Engineer: The target is a bacterial methyltransferase small domain-containing protein: MTTPEAPRPDGETLDEFYHGRIRVLQKKKGYRFSVDAPLLADFIRTRAGDEALELGAGNGIISILLSVKPFKRVTAVEIQAGLADLAERNVALNGLGERIEIVRADLRAYEPGRRFDLVFSNPPYIPKSTGFLSRSNEKSAAKHELHGDIRDFLEKTAAWLKPGGRACFIYPEKRRADFARAADCQGFRILRFRQVLPRASAPANLFLVELGLAGGLGAAAGNIAAVTTAGGGAPEVMPPLVLFAPDGKYTEEAEAVFSGP

The starting nanobody, numbered sequentially rather than by an antibody scheme, is: EVQLVESGGRLVRTGGSLRLSCAASGRTFSKYHMGWFRQAPGKEREVVAALNWRGDREWHADFVKGRFTISRDNAKNTVYLQMNSLKPEDTAVYYCAAGKFWSEFADFWQYWGQGTQVTVSS

Folding the sequences together gives this model.
């Protein structure tokens, strides 16, 4: 029997990822990261010299998981003071202060004064209430006003991405058309695409996408809604990531994603 | 492998209270997050509440916050959902689920019980 963990600020737990290589403080109530974090971190391809921007850092989990890959520096923006403070503590806990900087700011007003090789985000998906007879349009509107919507994320991505840079997103499959419209409006083209399925025979719940700005070569960029028809010289369409085998265990690939490199 | 069996669903009146139980079996119960979901006829399953494997980190959907409480008793391998101030819109089949990661998508949870019916009458 182990003793309780060393004292932490009330209302937080310490969790491990990647076989203990990464440790992260999380709030006991409220915010929690989802399976989206390791999925996006795995999907992102980095280069040792990359200077990157994360839009919506949360508690810092995605940037911290990404640190097992080479990059020069990540700037991670978070509007909520409590989450930004937690993210800073998590960066320090993992010894990543020279590689990851947390900035408390509203991404819609944030002006970094430079452009980035890589931008990434797990933007909040604010679903409409679909429960019983009651709907909470006020809560949806409040969350949207606090975080913005996908159009804000893609607009700022386009504003701060270097001409040869790439941007990576994870987003709900149900909202792919909304994502595609916002990406098209900014002139993005699809470089790489991957769906995430719970089981091989099930519909996808999420997609992962890597975008680049069109370099004047054409209007094929941003047609995310038609990715299933991709041809040669166009986006790389990766095989879907299937989470569960028929026996209910994670597939070998899903296990590898969650274990880290 | 984890097997989950819910119990405690029944007919109750508006404003009433009910406690659901989910008995878990299997070698690794203590390593899973536990959640309660519900599904009304013609609706998708939706998460109601979740509790981490230690039992010290919890989440509740906005529509039940303040009315429902999730808890676990690791000695009995059981998870509970205490439901107070019940409303007719709480009528649904309630499912217990277990998963390695939190997800709002029901399909990303690994193990499921068969469900227990809760009916709230006016």
């Amino acid at each position: 029997m182990t003793t309780p963990e060393a004292p932490r600020p009330d209302g937080e737990t310490l969790d491990e990822f990647y076989h203990g290589r990464i440790r992260v403080l999380q709030k006991k109530k409220g915010y929690r990261f989802s399976v989206d974090a390791p999925l996006l971190a795995d999907f992102i391809r980095t280069r040792a010299g990359d200077e990157a921007l994360e839009l919506g850092a949360g508690n810092g989990i995605i940037s911290i998981l990404l640190s097992v890959k080479p990059f020069k520096r990540v700037t991670a923006v978070e509007i909520q003071a409590g989450l930004a403070d937690l993210a800073e503590r998590n960066v320090a806990l993992n010894g990543l202060g020279e590689r990851i900087e947390i900035v408390r700011a509203d991404l819609r007003a944030y002006e970094p004064g430079r452009r980035f090789d890589l931008v990434f985000s797990n933007p909040p998906y604010i679903p409409k209430s679909t429960g019983f007879l009651s709907r909470s349009n006020e809560k949806s509107a409040a969350k949207h006003e606090l975080h913005g919507d996908i159009r804000d994320f893609l607009e700022k991505t386009a504003a701060w991405l270097k001409p040869g840079g790439r941007a990576c997103f994870i987003y709900p499959e149900k909202r792919r058309a909304d994502f595609a419209r916002a990406a098209d409006c900014q002139g993005f083209r699809i470089l790489r695409f991957r769906q995430v399925l719970p089981r091989a025979s099930a519909p996808a719940n999420l997609f992962l996408v890597e975008l680049g700005l069109a370099g004047g070569l054409g209007a094929a960029a941003g047609n995310i809604a038609a990715v299933t028809t991709a041809g040669g010289g166009a986006p790389e369409v990766m095989p879907p990531l299937v989470l569960f085998a028929p026996d209910g265990k994670y597939t070998e690939e899903a296990e590898a994603v969650f274990s880290g490199p | 492998e984890v097997q989950l069996v819910e119990s405690g669903g029944r007919l109750v009146r508006t404003g009433g209270s009910l406690r659901l139980s989910c008995a878990a079996s299997g070698r690794t119960f203590s390593k899973y997050h536990m959640g309660w979901f519900r599904q009304a006829p013609g609706k998708e399953r939706e998460v109601v509440a979740a509790l981490n494997w230690r039992g010290d980190r919890e989440w509740h959907a906005d529509f039940v916050k303040g009315r429902f409480t999730i808890s676990r008793d690791n000695a009995k391998n059981t998870v509970y959902l205490q439901m107070n101030s019940l409303k007719p819109e709480d009528t649904a089949v309630y499912y217990c689920a277990a998963g390695k990661f939190w997800s709002e998508f029901a399909d990303f949870w690994q193990y499921w019980g068969q469900g227990t019916q809760v009916t709230v009458s006016s």

Analyst: All structures and binding effects here are computed, not measured, and may be mistaken.

Engineer: What does arginine in place of Phe105, in the binder's CDR3, do?

Analyst: The calculation strongly disfavors it. Phe105 rests against the target's Asn205 and Leu206, a patch that probably suits a flat, nonpolar ring better than a flexible, charged chain. The variant has no reliable placement.

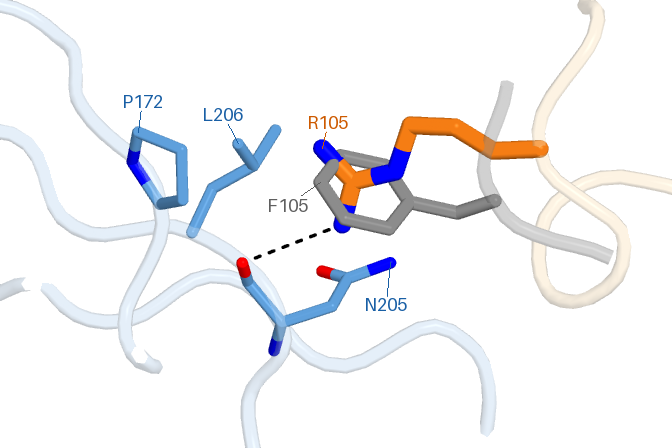
Arginine (orange) in place of Phe105 (gray), with target residues Pro172, Asn205 and Leu206 (blue). Here and below, any dashes link polar atoms that lie close in one sampled model; a bond that most other predictions lack is treated as absent in the text.

Engineer: And serine in place of Phe108, in the same loop?

Analyst: Binding is far less likely, by the model. Phe108 nestles among the target's Val35, Pro198, Asn205, Leu206 and Leu243. Serine presumably leaves that largely hydrophobic pocket unfilled, though its pose is uncertain.

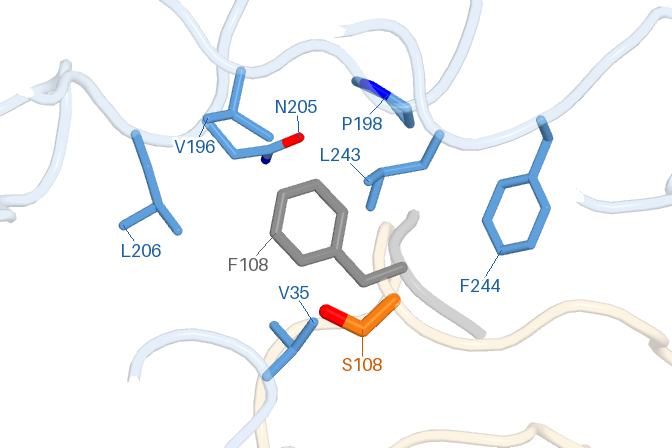
Serine in place of Phe108, overlaid on the parent's pose near target Val35, Pro198 and Leu243.

Engineer: What about tyrosine in place of Phe101 together with proline in place of Phe108?

Analyst: This CDR3 pair is heavily disfavored, with no dependable pose. Phe101 lies against the target's nonpolar Phe33, Val35, Pro38 and Phe258. A hydroxyl may be unwelcome there, while proline removes an aromatic ring and constrains the backbone. Either could be responsible.

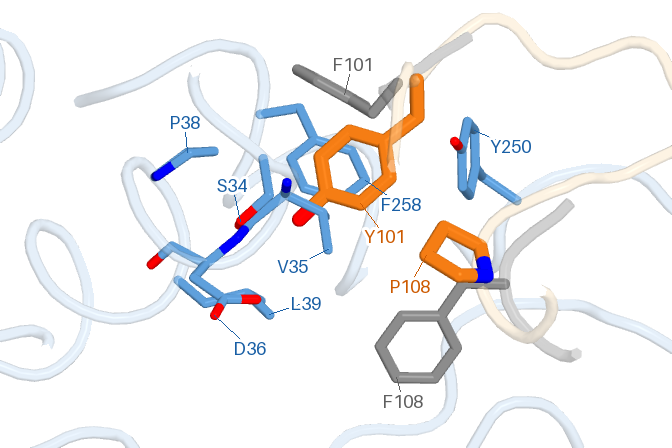
Tyrosine in place of Phe101 and proline in place of Phe108, overlaid on the parent's pose near target Val35, Pro38 and Phe258.

Engineer: How does tryptophan in place of CDR3's Tyr111 fare?

Analyst: It is less likely to bind, by the model. Tyr111 only grazes the target's Gly248, and the variant cannot be placed reliably, so the contacts leave this unexplained.

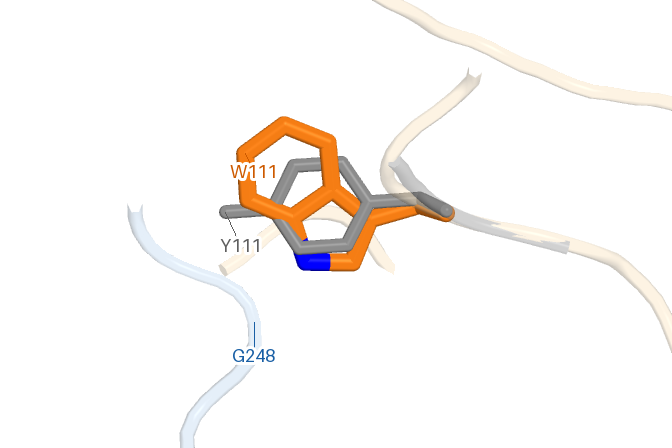
Tryptophan in place of Tyr111, overlaid on the parent's pose beside target Gly248.

Engineer: Suppose we have isoleucine in place of Phe101 and histidine in place of Phe105?

Analyst: The calculation disfavors that by a wide margin and settles on no pose. Both replacements are smaller and histidine is more polar, so packing could suffer near the target's Phe33, its Leu206, or both.

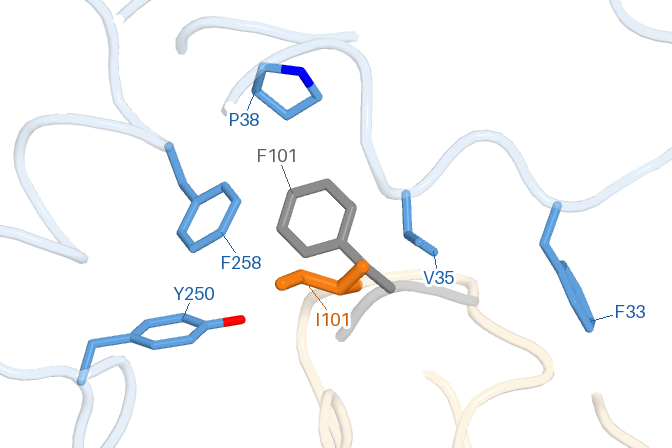
Isoleucine in place of Phe101, with target Phe33, Val35, Pro38 and Phe258.

Engineer: In CDR2, what comes of methionine in place of Trp59?

Analyst: It is disfavored, so the starting design remains the parent. Trp59 lies against the target's Arg32, and a broad aromatic face suits arginine's flat, charged group. Methionine probably cannot match that, although its own contacts are unresolved.

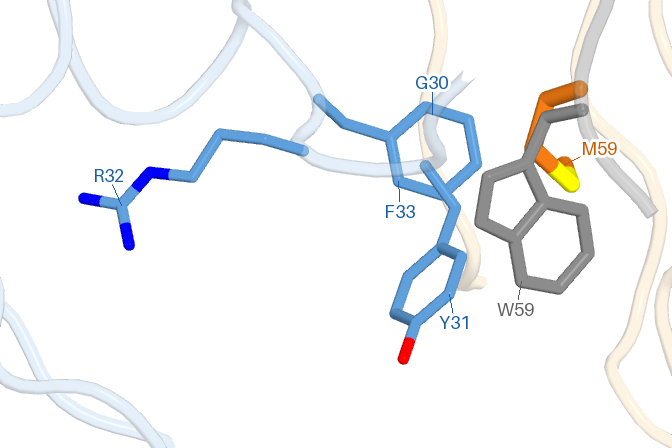
Methionine in place of Trp59, with target Tyr31, Arg32 and Phe33.

Engineer: What happens with tyrosine in place of Phe108?

Analyst: The calculation favors it, and it becomes the parent. The ring keeps most of its packing, trading the target's Val35 for Val196, and tyrosine hydrogen-bonds to the backbone of Val196, Asn205 and Leu206. Satisfying polar groups in a greasy pocket plausibly explains the gain. Elsewhere, the binder's Arg38 and Ala40 leave target Phe132, and its Asp56 leaves target Lys28.

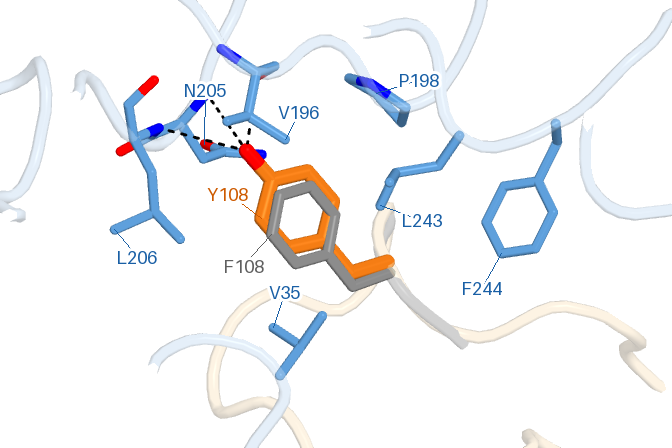
Tyrosine in place of Phe108, with target Val196, Pro198, Asn205 and Leu206.

Engineer: This round has glutamate in place of His33, in CDR1, and tryptophan in place of Phe101. The result?

Analyst: It is much more likely to bind, by the model, and both substitutions carry forward. His33 has no steady partner, whereas Glu33 forms a salt bridge with the target's Arg32. Trp101 keeps the old ring's neighbors and also reaches target Phe17. Charge pairing and fuller packing may both help, but this round cannot separate them. The binder's Arg57 also now sits near the like-charged Arg32.

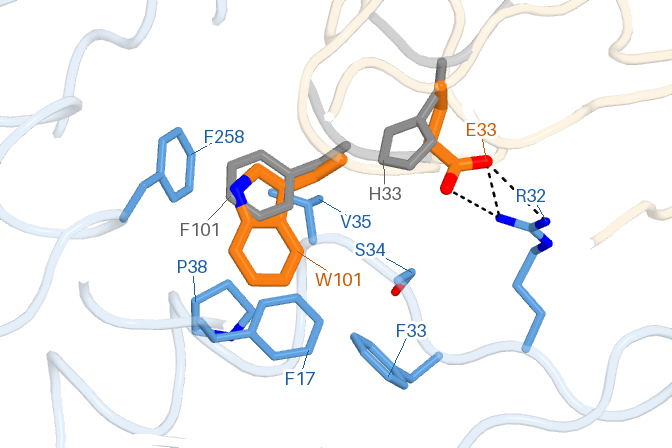
Glutamate in place of His33 and tryptophan in place of Phe101, with target Phe17, Arg32, Phe33 and Phe258.

Engineer: And leucine in place of Trp102, in CDR3?

Analyst: That is strongly disfavored by the calculation. Trp102 leans on the target's Arg32 and Ser34 and shares a backbone hydrogen bond with Val35. Leucine instead meets target Tyr31 and Phe33, while the Glu33 salt bridge and Trp101's contact with Phe33 disappear. An aromatic ring may keep this whole region aligned.

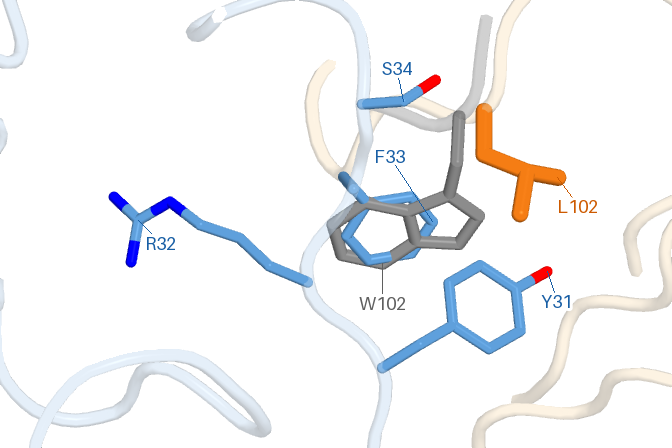
Leucine in place of Trp102, with target Tyr31, Arg32, Phe33 and Ser34.

Engineer: What of threonine in place of Arg57 plus phenylalanine in place of Glu58, in CDR2?

Analyst: By the model, binding becomes far less likely. Arg57 pairs with the target's Asp15 and runs along Gln26, Lys27 and Lys28. Glu58 pairs with target Lys29 and bonds backbone to backbone with Lys28. Threonine merely brushes Lys28 and Lys29, and phenylalanine settles against target Arg32. Losing the salt bridges and backbone bond probably matters, but neither substitution can be singled out.

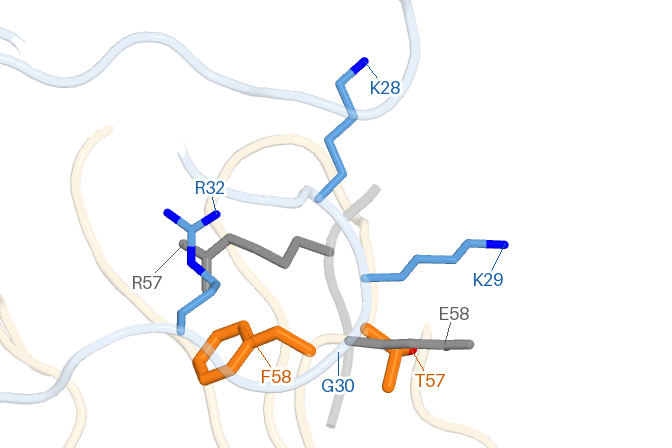
Threonine in place of Arg57 and phenylalanine in place of Glu58, with the parent overlaid on the new pose near target Lys28, Lys29 and Arg32.

Engineer: How about histidine in place of Arg57, alone?

Analyst: The calculation disfavors it. Histidine keeps the packing along target Gln26 to Lys28 and hydrogen-bonds to Arg32 and the backbone of Lys27 and Tyr31. However, this position loses its salt bridge to Asp15, which may be worth more than the added bonds.

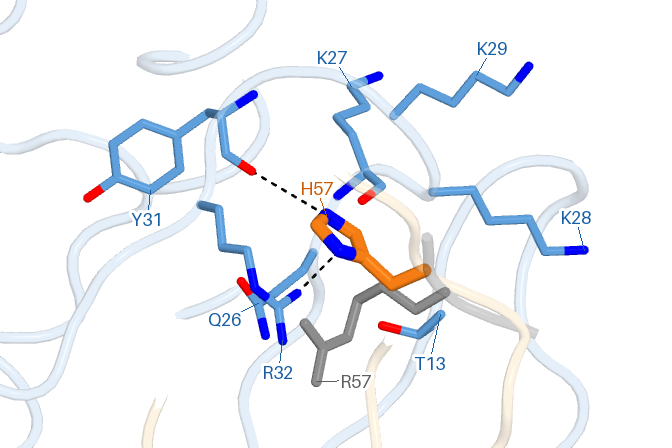
Histidine in place of Arg57, with target Gln26, Lys27, Tyr31 and Arg32.

Engineer: Back in CDR3, what does tryptophan in place of Tyr108 give?

Analyst: A design much less likely to bind, by the model. Tryptophan adds contact with the target's Val35 and Leu39 but gives up tyrosine's hydrogen bonds to the backbone. The larger ring may also crowd the pocket.

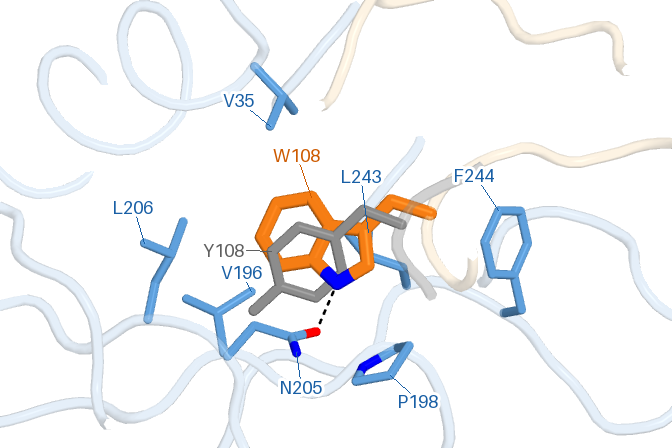
Tryptophan in place of Tyr108, with target Val35, Val196, Asn205 and Leu206.

Engineer: And isoleucine in place of Tyr108?

Analyst: It is disfavored. Isoleucine loses those hydrogen bonds and only skims the target's Val35, Asn205, Leu243 and Phe244. The binder's Phe105 picks up target Pro172, and its Asp107 bonds to Asn205, apparently too little to compensate.

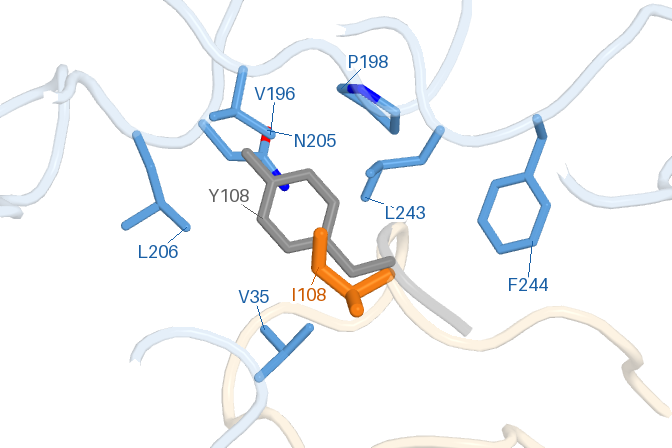
Isoleucine in place of Tyr108, with target Val35, Asn205, Leu243 and Phe244.

Engineer: Where does histidine in place of Phe105 stand by itself?

Analyst: The calculation disfavors it sharply. Phenylalanine's packing against the target's Asn205 and Leu206 dwindles to a light touch. Together with the arginine result, this suggests a need for nonpolar bulk.

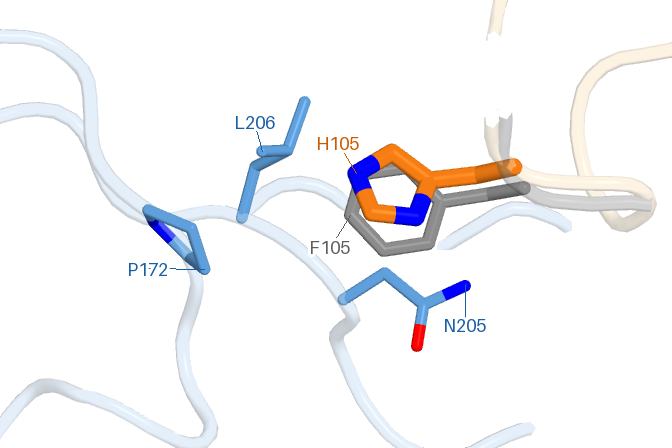
Histidine in place of Phe105, with target Pro172, Asn205 and Leu206.

Engineer: What about phenylalanine in place of Trp102?

Analyst: Binding is more likely, by the model, making this the parent. Phenylalanine preserves the contacts with target Arg32 and Ser34 and the backbone bond to Val35, while the binder's Lys100 gains a backbone hydrogen bond with target Tyr250. Perhaps the smaller ring lets the loop settle while keeping the aromatic face leucine lacks.

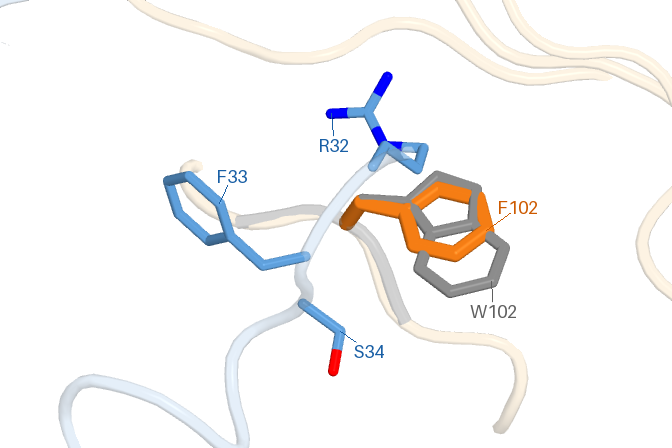
Phenylalanine in place of Trp102, with target Arg32, Phe33 and Ser34.

Engineer: And next door, phenylalanine in place of Ser103?

Analyst: It is heavily disfavored by the calculation. Ser103 hardly reaches the target's Val35, and the variant has no trustworthy pose. A ring might disturb the loop, but the contacts do not establish why.

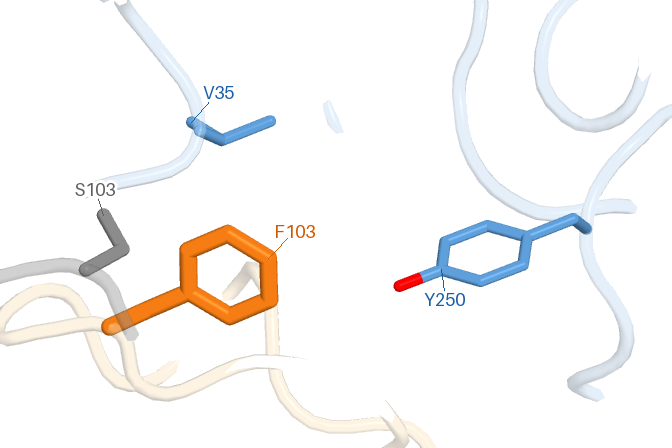
Phenylalanine in place of Ser103, with target Val35 and Tyr250.

Engineer: Which design ranks highest overall?

Analyst: The one carrying Glu33, Trp101, Phe102 and Tyr108, far more likely to bind than the start, by the model, and with a confidently predicted interface: EVQLVESGGRLVRTGGSLRLSCAASGRTFSKYEMGWFRQAPGKEREVVAALNWRGDREWHADFVKGRFTISRDNAKNTVYLQMNSLKPEDTAVYYCAAGKWFSEFADYWQYWGQGTQVTVSS

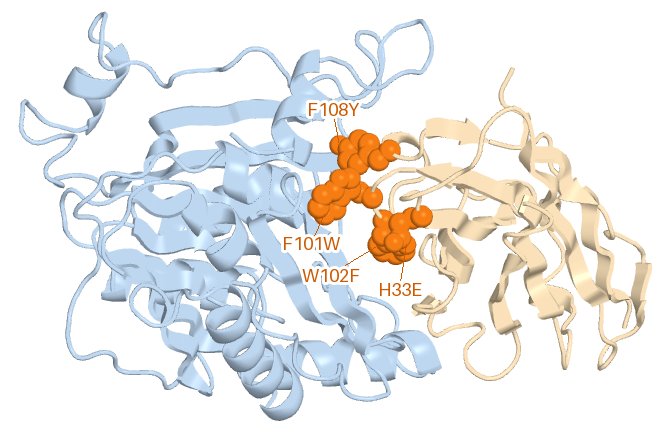
The final complex, with the target pale blue, the binder pale orange and side chains that differ from the start as orange spheres.

Engineer: So what does this target want from a binder?

Analyst: The predictions favor CDR3 aromatics matched to their sites: phenylalanine at 102 against target Arg32 and Ser34, phenylalanine at 105 against Asn205 and Leu206, and tyrosine at 108 to fill its pocket and bond to the target's backbone. Tryptophan at 101, in the hydrophobic patch, and glutamate at 33, facing Arg32, are favored as a pair. In CDR2, the predictions support keeping Trp59 against target Arg32, Arg57 opposite Asp15 and, less certainly, Glu58 opposite Lys29.

They disfavor arginine or histidine at 105, leucine at 102, added bulk at 103 or 111, and nonaromatic or oversized residues at 108. Extra contacts are no guarantee of better predicted binding when they cost a salt bridge or hydrogen bonds to the backbone.